Edits to a nanobody against an SH2 domain-containing protein

The target was an SH2 domain-containing protein from Percomorphaceae.

Target sequence: MGTFLPGSMDREGVLVQSIYFGRIGSEETERLLERFGHDGSFLLRDSETVQGAFCLCVRKTPFVHTYRLVHSADGWCLQDLRVRPQRFRTLETLIETYRRSTASDVGIVPFTDPLDKTQLQNNLEFVYMEVSSSSSNGSVC

Starting nanobody, numbered sequentially along the chain: QVQLQESGGGLVQAGGSLRLSCAASGSIASADMMTWYRQAPGKQREWVATMFLGGFILYASSVEGRFTLSRDNAKNTVYLQMNSLKPEDTAVYYCNLNRNFKDYWGQGTQVTVSS

The two are predicted to dock like this:
């Protein structure tokens, strides 16, 4: 069992690496998921409002649903009023646990398809996108 | 391990242009993300643009169409071409490289856009 450093992702695996977009904003997240994703597509970004936290962002048309992931002494937790608290040692374990179908019954929008940043192409950026500008039903990340 | 040095900042009139450079002490070819941030006085640091591994580039909506991110792997340098500058673009601009989940930061370069 490895040691986890607070606010660090250097122990995370390939899934987290592929979906992590750094400190992009909510508008940019919506553009990405609408341009390149479909319902069930998801990505991870830094929280804009809570240092050291991340936002798991899931497309379910017409919205992008955002879940703040926070770290405490007891591990990572998805911060949502409708979700029973559960602690995880890594973000990858948290994401894989909620990605399984049973987690969708607890008020988390189902997410199935990682948005892999290495597969994106700029030549699609001039395609006009007609998408909702709505944010998630949760708190702003 | 990697050291970053920004340059190219300065004072410019609204509508003008500047090109920022971020020189790295080592190879940038394998970086997962190369990012510019900016921080205006009294405000939190704001994301500006990222080049991802594979070459995809994403811009903040406030700068898209005006700023262009590029790189020169032979010089281990990332560039931010800033056109049609506005007073609200005034900030200290920071270069960041993320590799293997680790962030490396430069010291920043001041950009001041006068009206």
């Amino acid at each position: 069992m490895g040691t986890f450093l607070p606010g660090s992702m250097d122990r995370e695996g390939v899934l987290v690496q592929s979906i992590y977009f750094g400190r992009i904003g909510s508008e940019e997240t919506e553009r990405l998921l609408e341009r390149f994703g479909h319902d069930g597509s998801f990505l991870l970004r830094d929280s804009e409002t809570v240092q050291g936290a991340f936002c798991l962002c899931v497309r379910k048309t017409p919205f992008v649903h955002t879940y703040r992931l926070v770290h405490s002494a007891d591990g990572w937790c998805l911060q949502d009023l409708r979700v029973r608290p559960q602690r995880f040692r890594t973000l990858e374990t948290l994401i894989e646990t909620y990605r399984r179908s049973t987690a969708s019954d607890v008020g988390i929008v189902p997410f199935t398809d990682p948005l892999d940043k290495t597969q994106l192409q700029n030549n699609l950026e001039f395609v006009y996108m007609e998408v909702s500008s709505s944010s998630s039903n949760g708190s702003v990340c | 391990q990697v050291q970053l040095q920004e340059s190219g900042g300065g004072l410019v009139q609204a509508g003008g242009s500047l090109r920022l450079s971020c020189a790295a002490s080592g190879s940038i070819a394998s970086a997962d993300m190369m990012t510019w941030y900016r921080q205006a006085p009294g405000k939190q640091r704001e994301w500006v643009a990222t080049m991802f591994l594979g070459g995809f580039i994403l811009y903040a909506s406030s700068v898209e169409g005006r700023f262009t991110l590029s790189r020169d792997n032979a010089k281990n340098t990332v560039y931010l071409q800033m056109n049609s500058l506005k007073p609200e673009d005034t900030a200290v601009y920071y270069c960041n490289l993320n590799r293997n989940f680790k962030d490396y930061w430069g010291q920043g370069t001041q950009v001041t856009v006068s009206s």

All structures and binding changes came from a model's predictions for each variant, and none was measured.

In step 1, when D32G+F56W was introduced into the starting design, predicted binding was greatly weakened. Binder Asp32 had hydrogen-bonded to target Gln17, and binder Phe56 had rested against target Leu32, Phe36, Leu120, Gln121 and Asn122. The variant could not be placed reliably, and the starting design remained the incumbent.

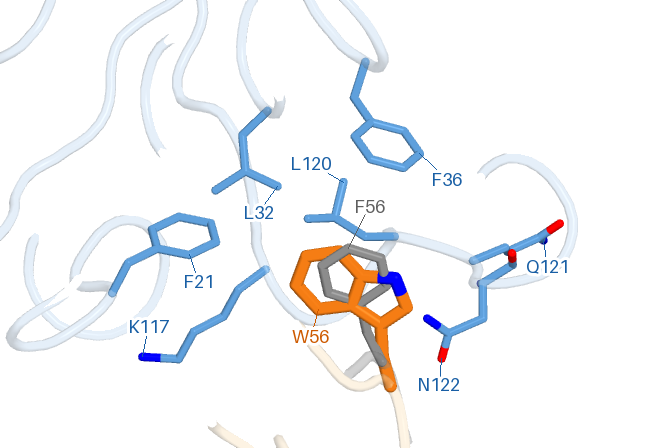
F56W overlaid on the earlier pose near target Leu32, Phe36 and Leu120, with the old side chain gray, the new one orange and target residues blue. Dashes in these pictures mark polar contacts in a single prediction; the description keeps to bonds found in a majority of the models.

In step 2, modelled binding after L58M+F101L moved sharply downward. Binder Leu58 had touched target Ile24, Glu28 and Leu32, while binder Phe101 had covered target Met9, Asp10, Glu12, Val16 and Gln17. In a different pose, Met58 met target Gln121 and Leu101 only grazed target Arg35. Neither edit was kept.

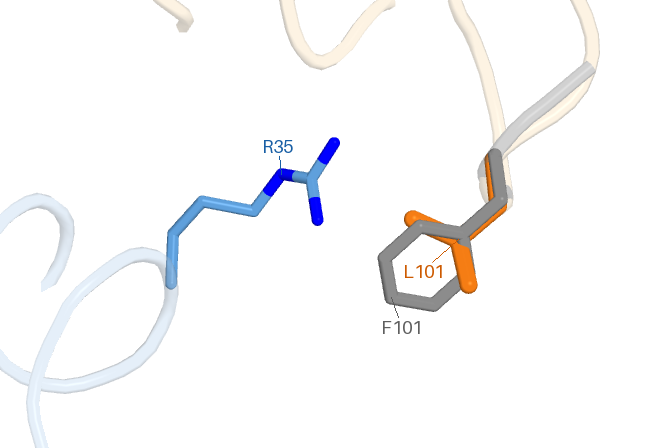
F101L beside target Arg35, with the old binder overlaid on the new pose.

Step 3 assessed D32L+F101H; the variant was predicted to bind far less strongly than the incumbent and was discarded. The binder docked differently, with Leu32 against target Arg31 and His101 just reaching target Glu34. Both positions had left the patch around target Gln17.

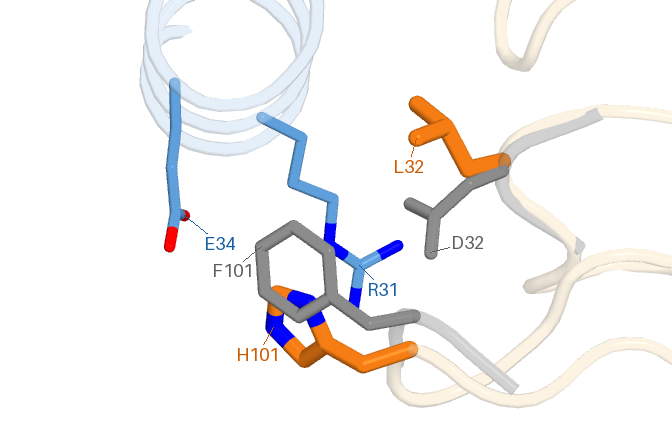
D32L+F101H in the new pose, with target Arg31 and Glu34.

In step 4, F52Y greatly decreased the binder's predicted affinity and was not retained. Binder Phe52 had lain against target Phe21 and Lys117; Tyr52 met target Phe21, Leu32 and Leu120 and hydrogen-bonded to Glu28. The pose shifted, separating binder Asp32 from target Gln17 and binder Met33 from target Tyr20 and Gly22. Those losses may have outweighed the added hydroxyl's bond.

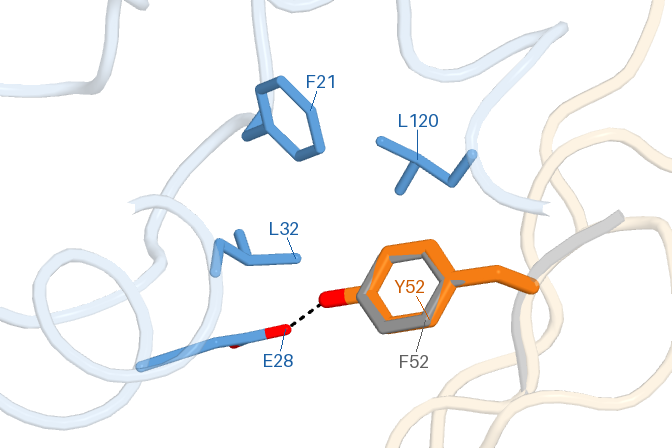
F52Y in the new pose, among target Phe21, Glu28, Leu32 and Leu120.

When F56L+F101D was introduced in step 5, computed binding was severely weakened, and the pair was dropped. No dependable pose emerged. The binder had lost two interfacial rings, and an aspartate near target Asp10 and Glu12 may have added charge repulsion.

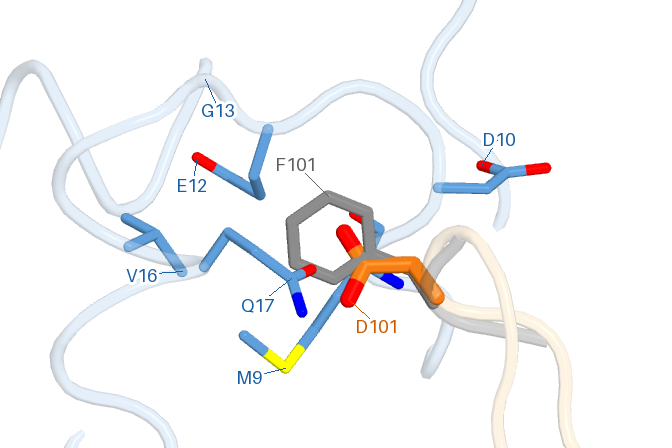
F101D overlaid on the earlier pose, near target Met9, Asp10, Glu12 and Gln17.

In step 6, predicted binding after M33Q+F52Y moved upward, making this variant the incumbent. Binder Met33 had leaned on target Tyr20, Phe21 and Gly22, whereas the Gln33 amide hydrogen-bonded to the Tyr20 backbone. Binder Tyr52 kept the ring contacts with target Phe21 and Lys117 and bonded to the Phe21 backbone, although binder Asp32 lost its bond to target Gln17. Since F52Y alone had fared badly, Gln33 made the difference, perhaps by letting both side chains pair with exposed backbone.

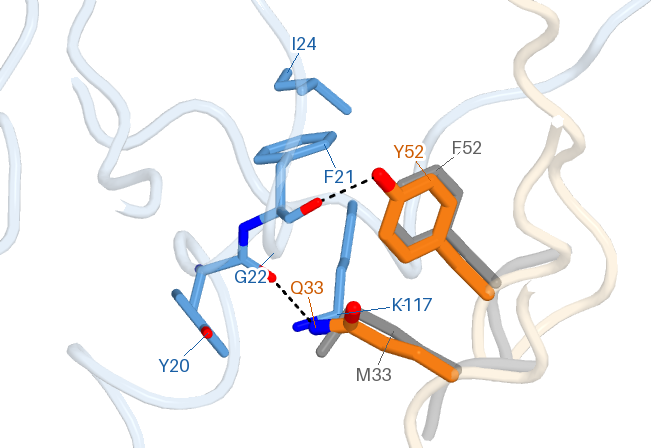
M33Q+F52Y beside target Tyr20, Phe21, Gly22 and Lys117.

Step 7 examined I57Q+K102E; the variant was predicted to bind more strongly than the incumbent and replaced it. The backbone hydrogen bond at binder position 57 switched from target Asn122 to Arg35, while position 102 made no stable contact before or after. In the shifted pose, binder Gln33 bonded to the target Phe21 backbone and binder Tyr52 to target Glu28. The gain could not be assigned to either edit.

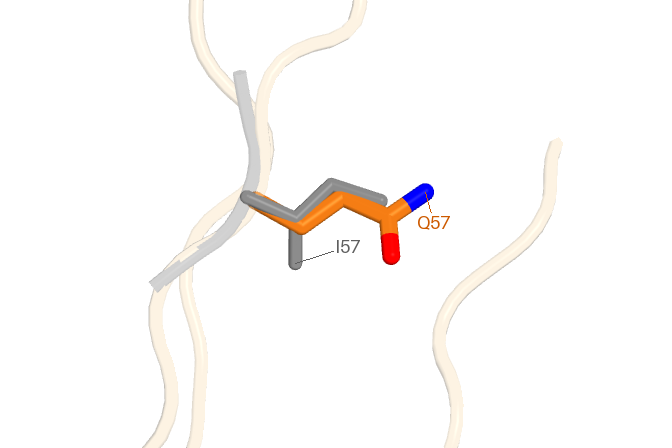
I57Q in the new pose, with no target residue close enough to draw.

In step 8, Y52Q+F101I greatly decreased expected affinity and was rejected. Binder Tyr52 had sat among target Phe21, Glu28, Leu32 and Leu120, and binder Phe101 against target Met9, Asp10, Gln17 and Tyr20. The model found no reliable arrangement, possibly because neither replacement supplied a broad, flat ring.

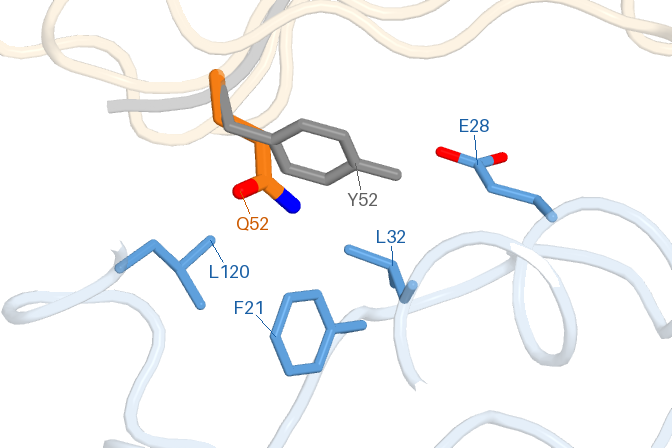
Y52Q overlaid on the earlier pose, among target Phe21, Glu28, Leu32 and Leu120.

When Q33E+Q57T was introduced in step 9, predicted binding was much weakened, so the incumbent stood. Binder residue 33 exchanged its bond to the target Phe21 backbone for a salt bridge with Lys117, and binder Thr57 bonded to target Asn122 instead of Arg35. The pose shifted, and binder Asp32 lost its own bridge to target Lys117. Glu33 may have competed for that lysine, and it lacked glutamine's ability to donate a side-chain hydrogen bond.

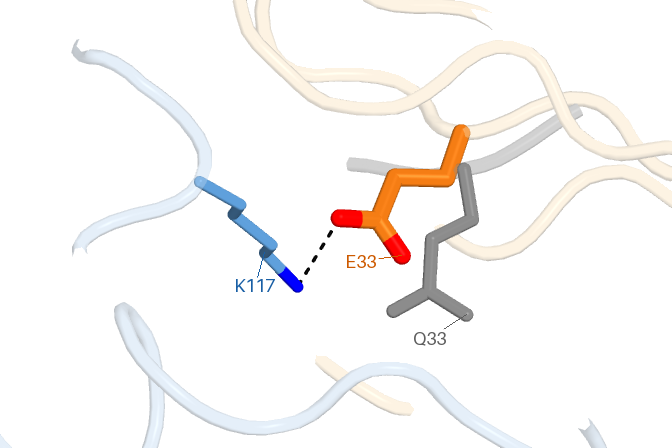
Q33E in the new pose, beside target Lys117.

In step 10, computed binding after T50N+D103Q moved steeply downward, and both edits were discarded. Binder Thr50 had hydrogen-bonded to target Glu28, and binder Asp103 had formed a salt bridge with target Arg23. Losing that charge pair was a plausible cause, but the variant's pose was uncertain and neither edit was tested alone.

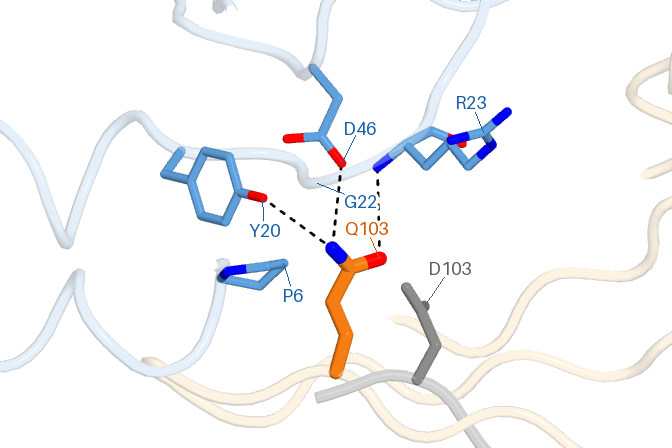
D103Q near target Tyr20, Gly22 and Arg23.

Step 11 assessed the reversion Y52F; the variant was predicted to bind less strongly than the incumbent, and Tyr52 stayed. Without its hydroxyl, the residue lost the bond to target Glu28 and contact with Leu32 and Leu120, settling against Phe21 and Lys117 as the pose shifted. Together with step 4, this suggested that tyrosine's value depended on its neighbours, probably including binder Gln33.

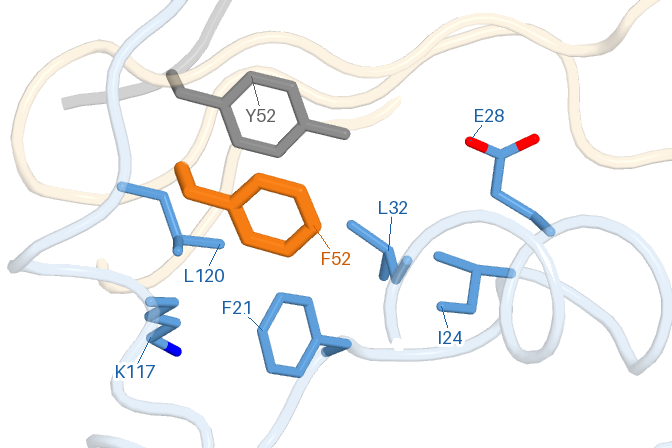
Y52F among target Phe21, Glu28, Leu32, Lys117 and Leu120.

In step 12, F56T+F101I sharply decreased modelled affinity and was set aside. Binder Phe56 had contacted target Phe36, Leu120, Gln121 and Asn122, while binder Phe101 had covered the patch around target Met9 and Tyr20. With both rings removed, no trustworthy pose remained to show which loss mattered more.

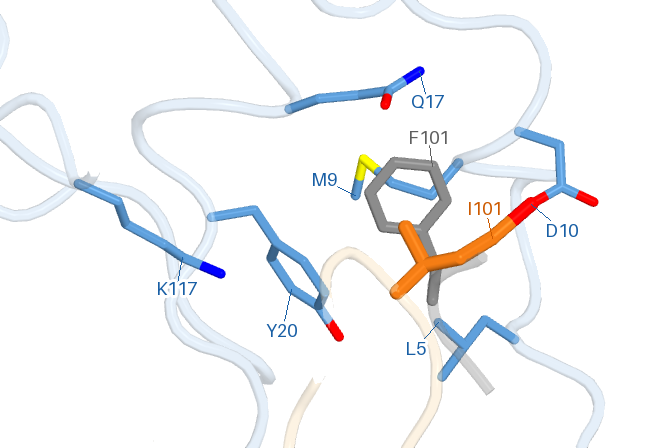
F101I near target Met9, Asp10, Gln17 and Tyr20.

When F56V was introduced in step 13, predicted binding was improved, and the variant became the incumbent. Binder Val56 retained contact with target Phe36, Leu120 and Gln121, giving up only Asn122. A compact hydrophobic group apparently sufficed, although the contacts did not explain why it did better. The earlier losses with leucine or threonine here may therefore have owed more to the accompanying Phe101 edits.

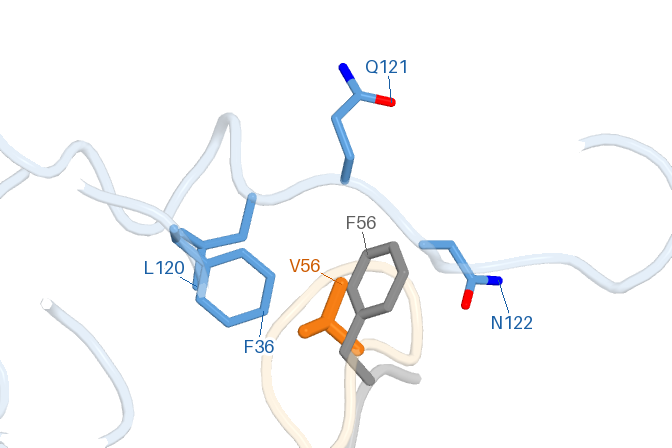
F56V beside target Phe36, Leu120, Gln121 and Asn122.

In step 14, modelled binding after A29I moved downward, and Ala29 was retained. Neither side chain touched the target consistently. Nevertheless, binder Asp32 lost its salt bridge to target Lys117, and binder Gln33 and Leu58 lost their packing against target Phe21 and Phe36, respectively. The bulkier residue may have acted indirectly by disturbing the CDR1 loop.

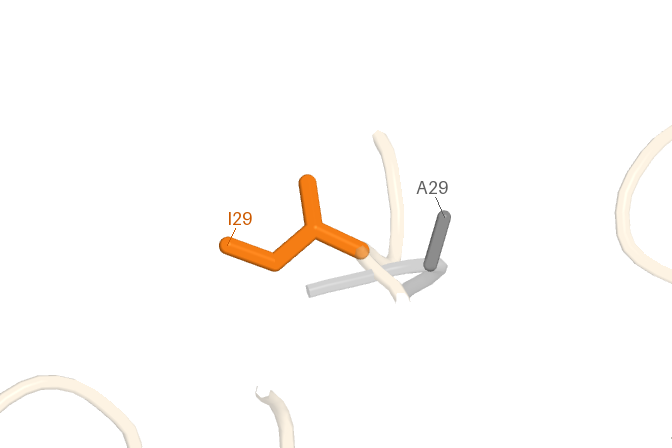
A29I in the new pose, with no target residue near enough to show.

Step 15 examined D32G+G54S; the variant was predicted to bind far less strongly than the incumbent and was not kept. Binder Ser54 added a hydrogen bond to the target Leu120 backbone, where glycine had made no lasting contact. However, Gly32 gave up the salt bridge to target Lys117, and the bridge from binder Asp103 to target Arg23 also disappeared. The new bond apparently could not compensate.

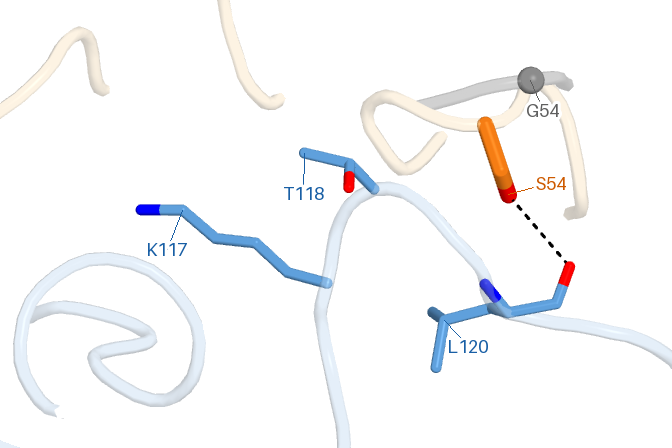
G54S near target Lys117, Thr118 and Leu120.

The best design was that of step 13, which carried M33Q+F52Y+F56V+I57Q+K102E. It had a confidently modelled interface and was predicted to bind far better than the starting nanobody.

Final sequence: QVQLQESGGGLVQAGGSLRLSCAASGSIASADQMTWYRQAPGKQREWVATMYLGGVQLYASSVEGRFTLSRDNAKNTVYLQMNSLKPEDTAVYYCNLNRNFEDYWGQGTQVTVSS

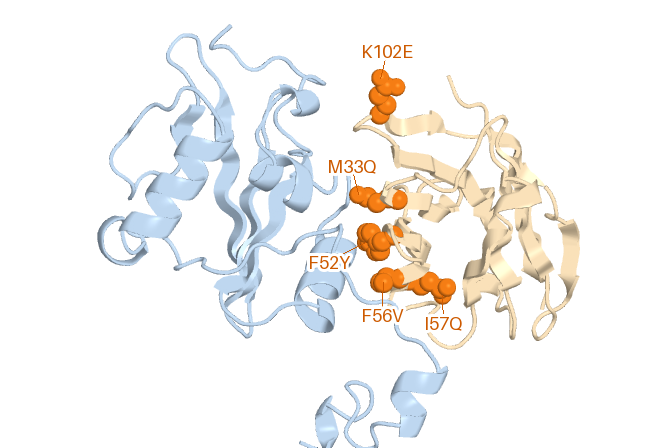
The whole final complex, with the target pale blue, the binder pale orange and side chains that differ from the start as orange spheres.

Overall, the predictions favored hydrophobic packing supported by polar bonds. In CDR2, they favored Tyr52 against target Phe21, Leu32 and Leu120, with its hydroxyl on Glu28, in a binder that also had Gln33 bonding to the target backbone. A compact Val56 suited target Phe36 and Leu120, and binder Leu58 lay along the target helix from Arg31 to Phe36. In CDR3, aromatic Phe101 covered target Met9, Asp10, Gln17 and Tyr20; every replacement fared much worse, though always alongside another edit.

Around these contacts, the favored design set acidic side chains against the target's basic ones: binder Asp32 with Lys117, Asp103 with Arg23, and the never-edited Glu64 with Arg31 and Arg35. Binder Trp47, Thr50 and Ser61 supplied hydrogen bonds to target Glu28 or Glu27, while Gln57 and Glu102 were supported only as a pair. The predictions argued against tyrosine at binder position 52 with Met33 still in place, against isoleucine at 29, and against combinations that made position 33 acidic or removed Asp32, Phe101 or Asp103.